The target is a T9SS C-terminal target domain-containing protein from Ignavibacteria.

Target sequence: MNSIFQWFEGGLAVDDENSFAVNDYKLSQNYPNPFNPVTVISYQVPVKGFITLKVYDIIGREVQTLVNEEKAAGKYEIHFDASSLSSGVYFYKILSENYSDIKKMVFLK

Starting nanobody, numbered sequentially along the chain: EVQLVESGGGLVQAGGSLRLSCVASGINDKEFYIAWYRQPPGNERDWVATITDDLPFPADSVKGRFTVSRDNAKNTLYLQMNSLEPEDTATYYCWDLQDDIWGQGTLVTVSS

A model of the two together, with the target as the first chain:
Amino acid sequence: MNSIFQWFEGGLAVDDENSFAVNDYKLSQNYPNPFNPVTVISYQVPVKGFITLKVYDIIGREVQTLVNEEKAAGKYEIHFDASSLSSGVYFYKILSENYSDIKKMVFLK
Amino acid sequence: EVQLVESGGGLVQAGGSLRLSCVASGINDKEFYIAWYRQPPGNERDWVATITDDLPFPADSVKGRFTVSRDNAKNTLYLQMNSLEPEDTATYYCWDLQDDIWGQGTLVTVSS
């Protein structure tokens, strides 16, 4: 319950769905995987900052940008719809000032 | 800091073989996603092959002739090129998708 903001600084003030305590960056494996044509990509951000989250194909070409903005601390979910893409292996990469991570996902139409 | 160094390029006759190496330094315990690209003289960089999770993915133009592999003990990726053709002449690069780092390249010249 209550003010989650207070316990980030010794106490967190609460009360949007992104205000749970988050101690580390994380990029989660998408679910479902393999997927058709929609999957959920989840990540978390421990401090406010600029985030990019982009999708790349097997040859490393950027095919879509999912996030390219400043995000408050919190946990996030994105529904990625690959219906316009070919079946195959894709990668999603998160990037912020001091963190990067990449995961593989398999689209099977 | 991650760095990639390609080697093994040279002059080879058509039909011959060559093995390129890409030595990755800086982050030894990471699983990394590396692609081989090549740039023919006067042309754009073209994708050659990718390795991810130890599975190779070659481009159609080199499938059956080129094999990509990894030696994790040496932090080295290899591109084994067989049945080389003059159109395979190019500077070959490795590229790390996660860190967006390119090597300096190694020149392969295939004579007819």

All structures and binding effects here are computed rather than measured, and may be mistaken.

The first variant makes the swap I34M in CDR1, where I34 has no lasting contact with the target. Grafting it onto the starting design, our initial reference, improves the predicted grip. M34 makes no lasting contact either, while binder F57 loses its packing against target V89 and binder Q98 its hydrogen bond to the target S100 backbone. The contacts do not explain the gain. This variant becomes the reference.

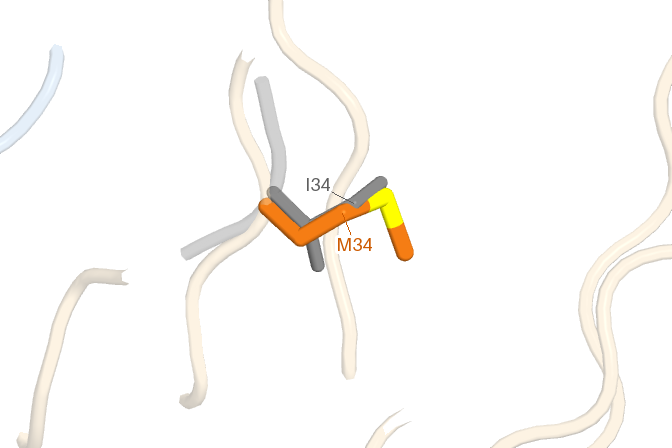
I34M, with the old side chain gray and the new one orange; target residues, otherwise blue, are too distant to be drawn. Each close-up shows one of several predicted models, with close polar atoms joined by dashes; some don't hold up in repeat predictions, and the text doesn't count them.

Q98L changes a CDR3 glutamine that rests against target I102. The binder bearing it is predicted to engage the target more tightly than the reference does. L98 lies against target K93, S100, D101 and I102, and binder K30 gains a hydrogen bond to the target S100 backbone. Leucine probably covers the nonpolar parts of these strand residues better than a polar amide does. Q98L is carried forward.

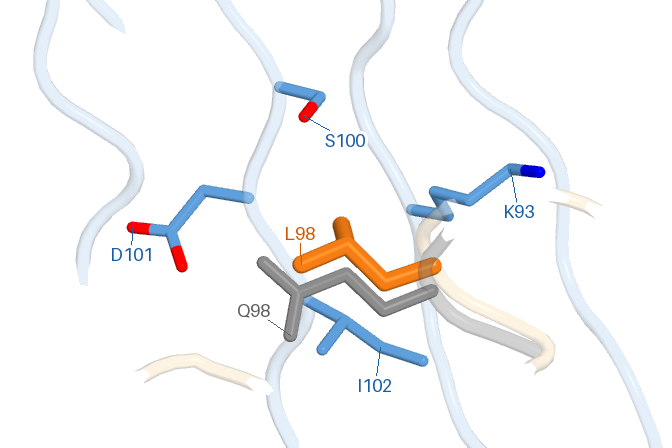
Q98L beside target K93, S100, D101 and I102.

F57V replaces a CDR2 ring that leans on target I58. Under this swap, the interface is expected to become much weaker. V57 keeps no stable contact, suggesting that valine is too short to reach the hydrophobic target loop. F57 stays.

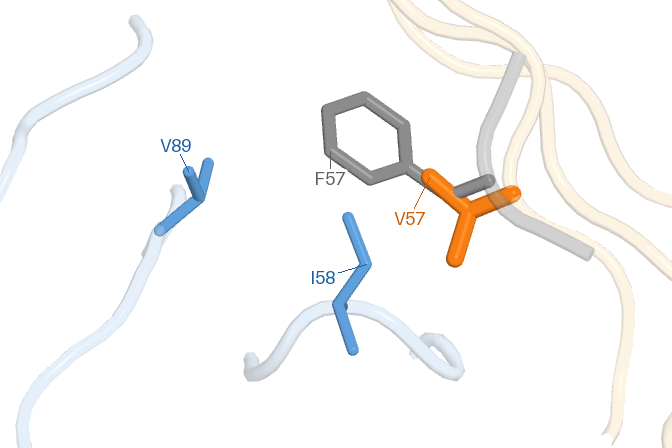
F57V with target I58 and V89.

L55V+L98M alters CDR2 L55, which grazes target K104, and CDR3 L98, which meets target K93 and S100 through I102. Relative to the reference, predicted binding deteriorates. V55 has no lasting contact, M98 loses target K93, and binder K30 loses its hydrogen bond. Methionine may fit less snugly than branched leucine, but either swap could be responsible. Neither is kept.

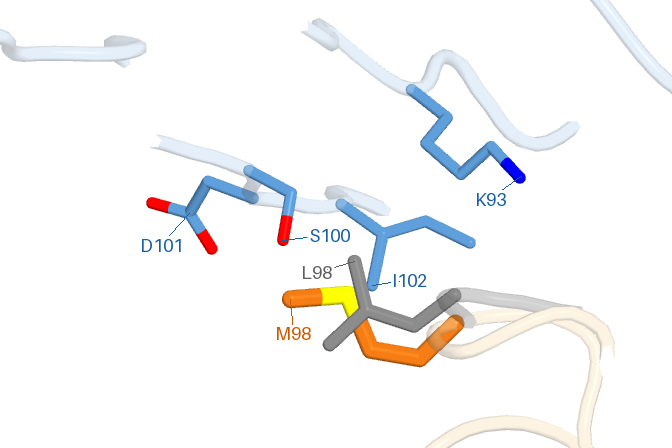
L98M with target K93, S100, D101 and I102.

Next comes Y33L+L97W. In CDR1, Y33 hydrogen-bonds to the backbone of target I58, I59 and G60 and touches I58 and F91. In CDR3, L97 sits against target Y56 and I102, with a backbone hydrogen bond to K93. Once both swaps are made, the binder is predicted to bind far more loosely.

L33 touches target F91 and I102 but has no hydroxyl to bond with the loop. W97 keeps leucine's contacts and adds target I58, G60 and F91. Further contacts appear elsewhere, though binder K30 loses its hydrogen bond. Extra packing may fail to repay the lost polar bonds, or tryptophan may be too bulky. The reference stands.

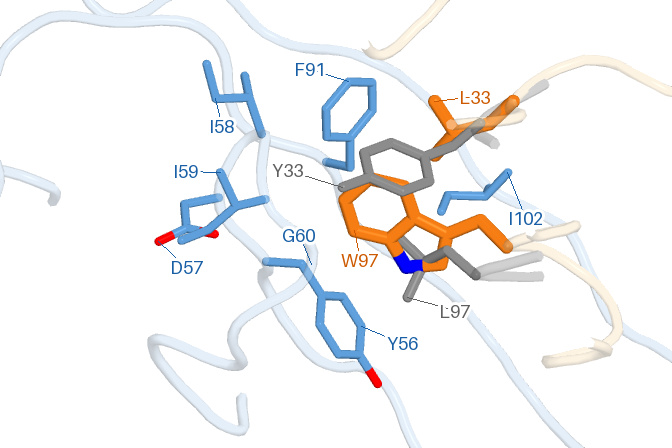
Y33L+L97W among target Y56, D57, I58, I59, G60, F91 and I102.

T52S removes a methyl group from a CDR2 threonine that touches target F91. Grafting it onto the reference greatly loosens the modelled grip. S52 still meets that ring, and binder T50 and F57 gain packing, but binder Y33 loses its hydrogen bond to target I59. Threonine's branch may help position its neighbours, though the contacts hardly explain so large a loss. T52 stays.

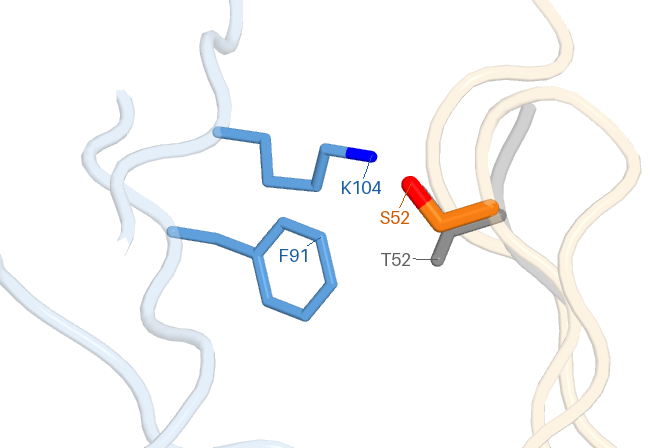
T52S near target F91 and K104.

E31L+D99F replaces two acidic residues: CDR1 E31, which has no stable target contact, and CDR3 D99, which brushes target S100. The binder bearing this pair is predicted to engage more tightly than the reference. L31 and F99 add no contacts, and binder K30 loses its hydrogen bond to target S100. Removing negative charge or altering loop shape might help, but neither swap can be credited alone. Both join the reference.

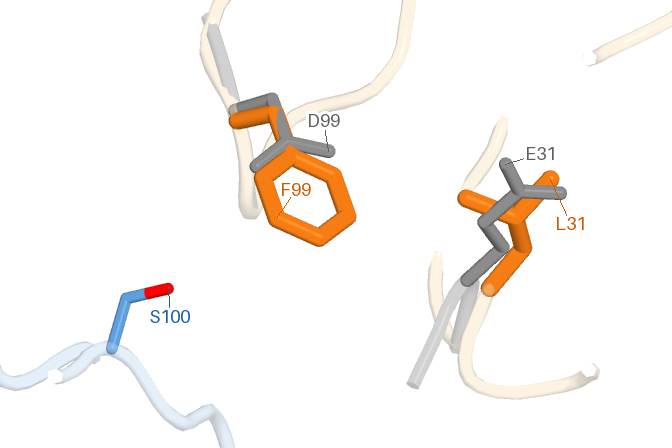
E31L+D99F with target S100.

L97V shortens the CDR3 leucine that contacts target Y56 and I102 and forms a backbone hydrogen bond to K93. Under this swap, the interface is expected to become far weaker. No reliable bound arrangement emerges, so the new contacts are unknown. Leucine's reach may be needed to span the target strands. L97 is retained.

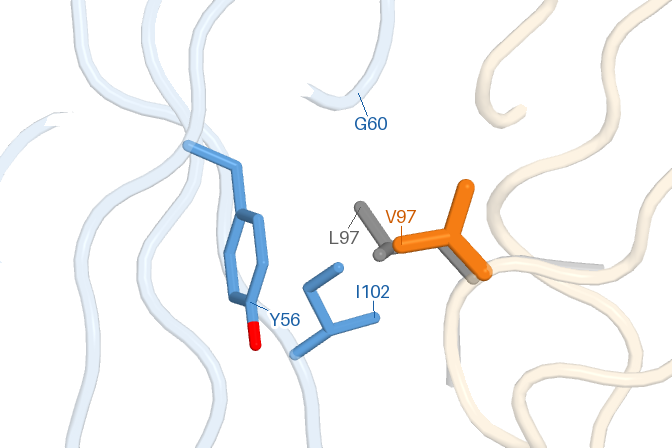
L97V with target Y56, G60 and I102.

F57L returns to the CDR2 ring lying against target I58. Compared with the reference, computed binding deteriorates sharply. L57 still touches that isoleucine, but binder T50 loses its hydrogen bond to the same residue's backbone. Together with F57V, this suggests that hydrophobicity is insufficient and that a broad, flat ring matters. The swap is dropped.

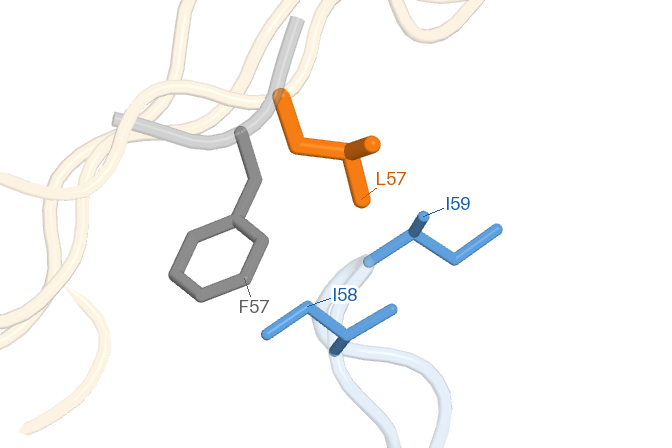
F57L beside target I58 and I59.

T50I changes the CDR2 threonine that hydrogen-bonds to the target I58 backbone. Once it is in place, the binder is predicted to bind more loosely. I50 presses against target I59, but the hydrogen bond is gone. An exposed loop backbone probably benefits more from a polar partner than from added hydrocarbon. T50 stays.

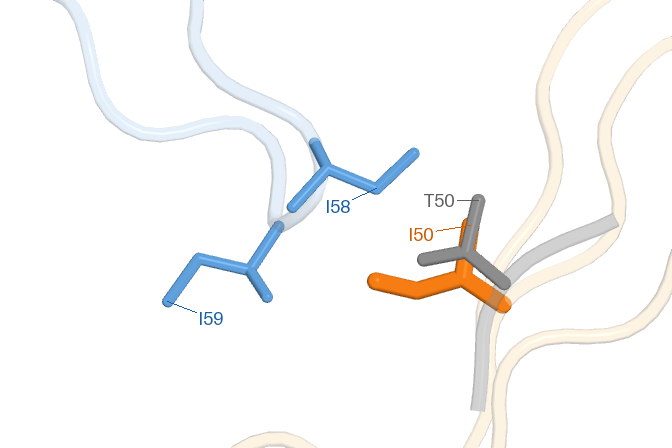
T50I beside target I58 and I59.

D53W replaces the CDR2 aspartate that forms a salt bridge with target K104. Grafting it onto the reference loosens the predicted grip considerably. W53 lies against target F91, I102 and K103, yet this packing apparently cannot replace the charge pair. The reference is unchanged.

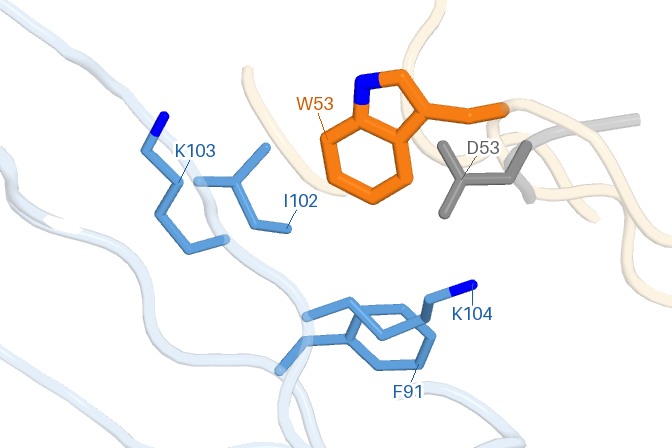
D53W with target F91, I102, K103 and K104.

F32Y adds a hydroxyl to a CDR1 ring nestled against target F91, I102 and K104. The binder bearing it is expected to engage less tightly than the reference. Y32 retains only target I102, perhaps because accommodating the polar tip displaces the ring. F32 is kept.

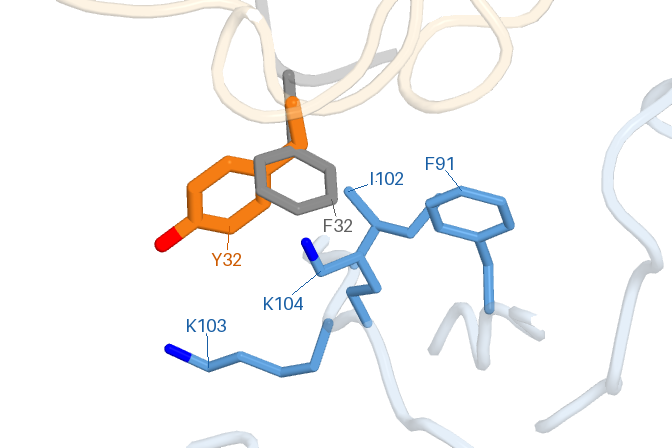
F32Y with target F91, I102, K103 and K104.

F57Y adds a hydroxyl to the CDR2 ring that touches target I58. Under this swap, the modelled interface becomes neither clearly stronger nor weaker. Y57 keeps that contact and adds target V89. Tolerance of tyrosine, unlike valine or leucine, supports a preference for an aromatic ring. The reference keeps F57.

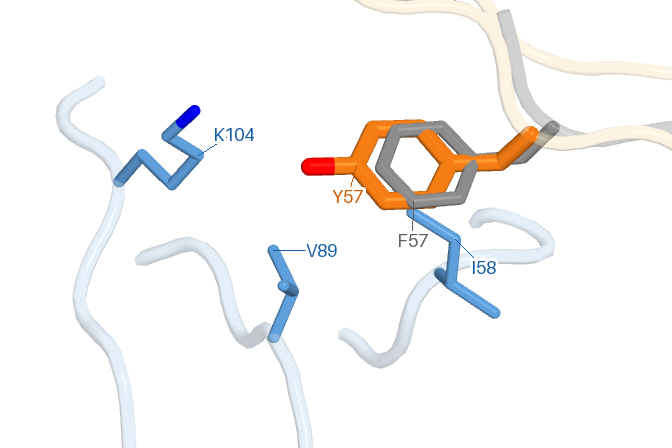
F57Y near target I58, V89 and K104.

F99S puts a small polar residue in place of the CDR3 phenylalanine that skims target S100. Relative to the reference, predicted binding is essentially unchanged. S99 has no lasting contact. The ring therefore seems dispensable, and the gain from E31L+D99F more likely comes from losing aspartate, from E31L, or from both. F99 remains.

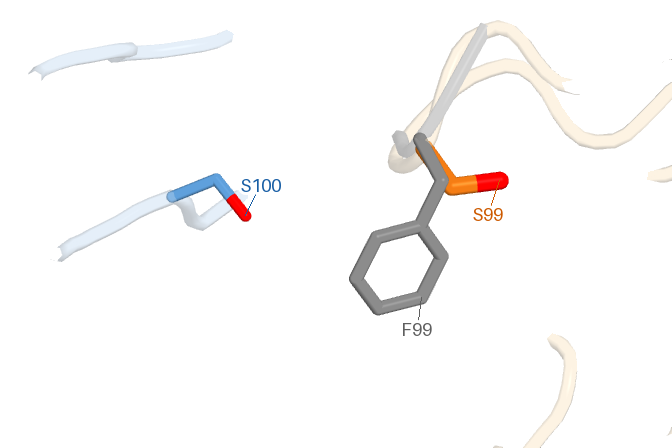
F99S near target S100.

D53A trims away the CDR2 carboxylate that pairs with target K104. Once this swap is made, the binder is predicted to bind much more loosely. A53 makes no stable contact. Since small and large uncharged replacements both fare poorly, the missing salt bridge is the likely shared cause. D53 stays.

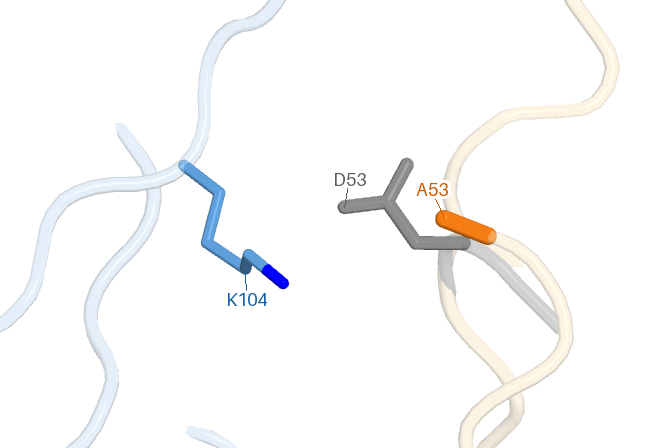
D53A near target K104.

F32V+Y33L replaces adjacent CDR1 rings. F32 touches target F91, I102 and K104, while Y33 meets target F91 and hydrogen-bonds to the backbone of I58 and G60. Grafting the pair onto the reference greatly loosens the computed grip. V32 loses target K104, and L33 keeps target F91 without the hydrogen bonds. Binder T50 gains packing against target I58, while binder L98 loses target K93. Both swaps plausibly contribute, but their effects cannot be separated. Neither is kept.

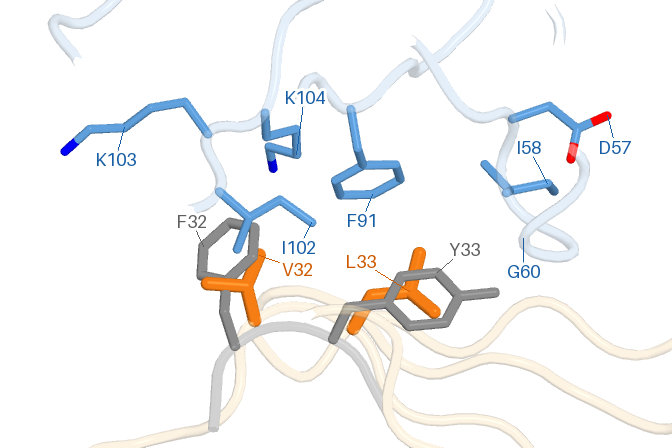
F32V+Y33L among target D57, I58, G60, F91, I102, K103 and K104.

The best design carries E31L+I34M+Q98L+D99F. It is predicted to bind far better than the starting nanobody, and its interface is modelled with confidence.

Final sequence: EVQLVESGGGLVQAGGSLRLSCVASGINDKLFYMAWYRQPPGNERDWVATITDDLPFPADSVKGRFTVSRDNAKNTLYLQMNSLEPEDTATYYCWDLLFDIWGQGTLVTVSS

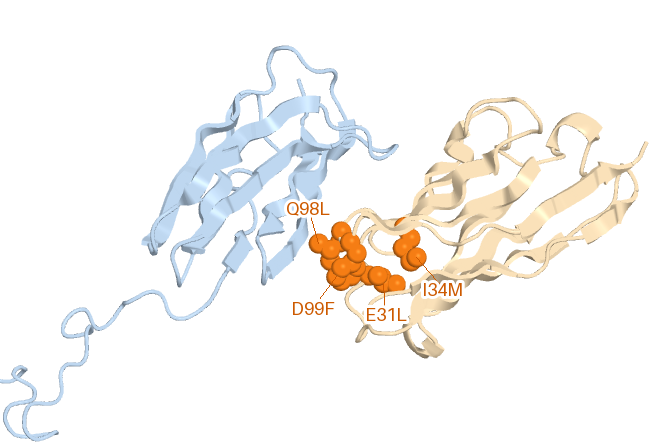
The final complex, with the target pale blue, the binder pale orange and side chains that differ from the start as orange spheres.

Against this target, the predictions favor close nonpolar packing on the strands. Binder F32 and T52 cover target F91, while leucines at binder positions 97 and 98 meet target I102 and its neighbours. Beside this patch, they favor aspartate at binder position 53 to pair with target K104.

At the target loop from I58 to G60, the favored design offers hydrogen bonds to the backbone through binder Y33, Y37 and T50. It surrounds the loop with binder W47, W95 and an aromatic ring, phenylalanine or tyrosine, at position 57. Binder Y37, W47 and W95 are never varied, and Y33 only in pairs, so their individual importance is inferred. Away from the main contacts, the predictions favor methionine at binder position 34 and uncharged residues at 31 and 99, taken together.

They disfavor trading a salt bridge or hydrogen bond for hydrophobic bulk, shrinking binder T52, F57 or L97, and adding a hydroxyl to binder F32.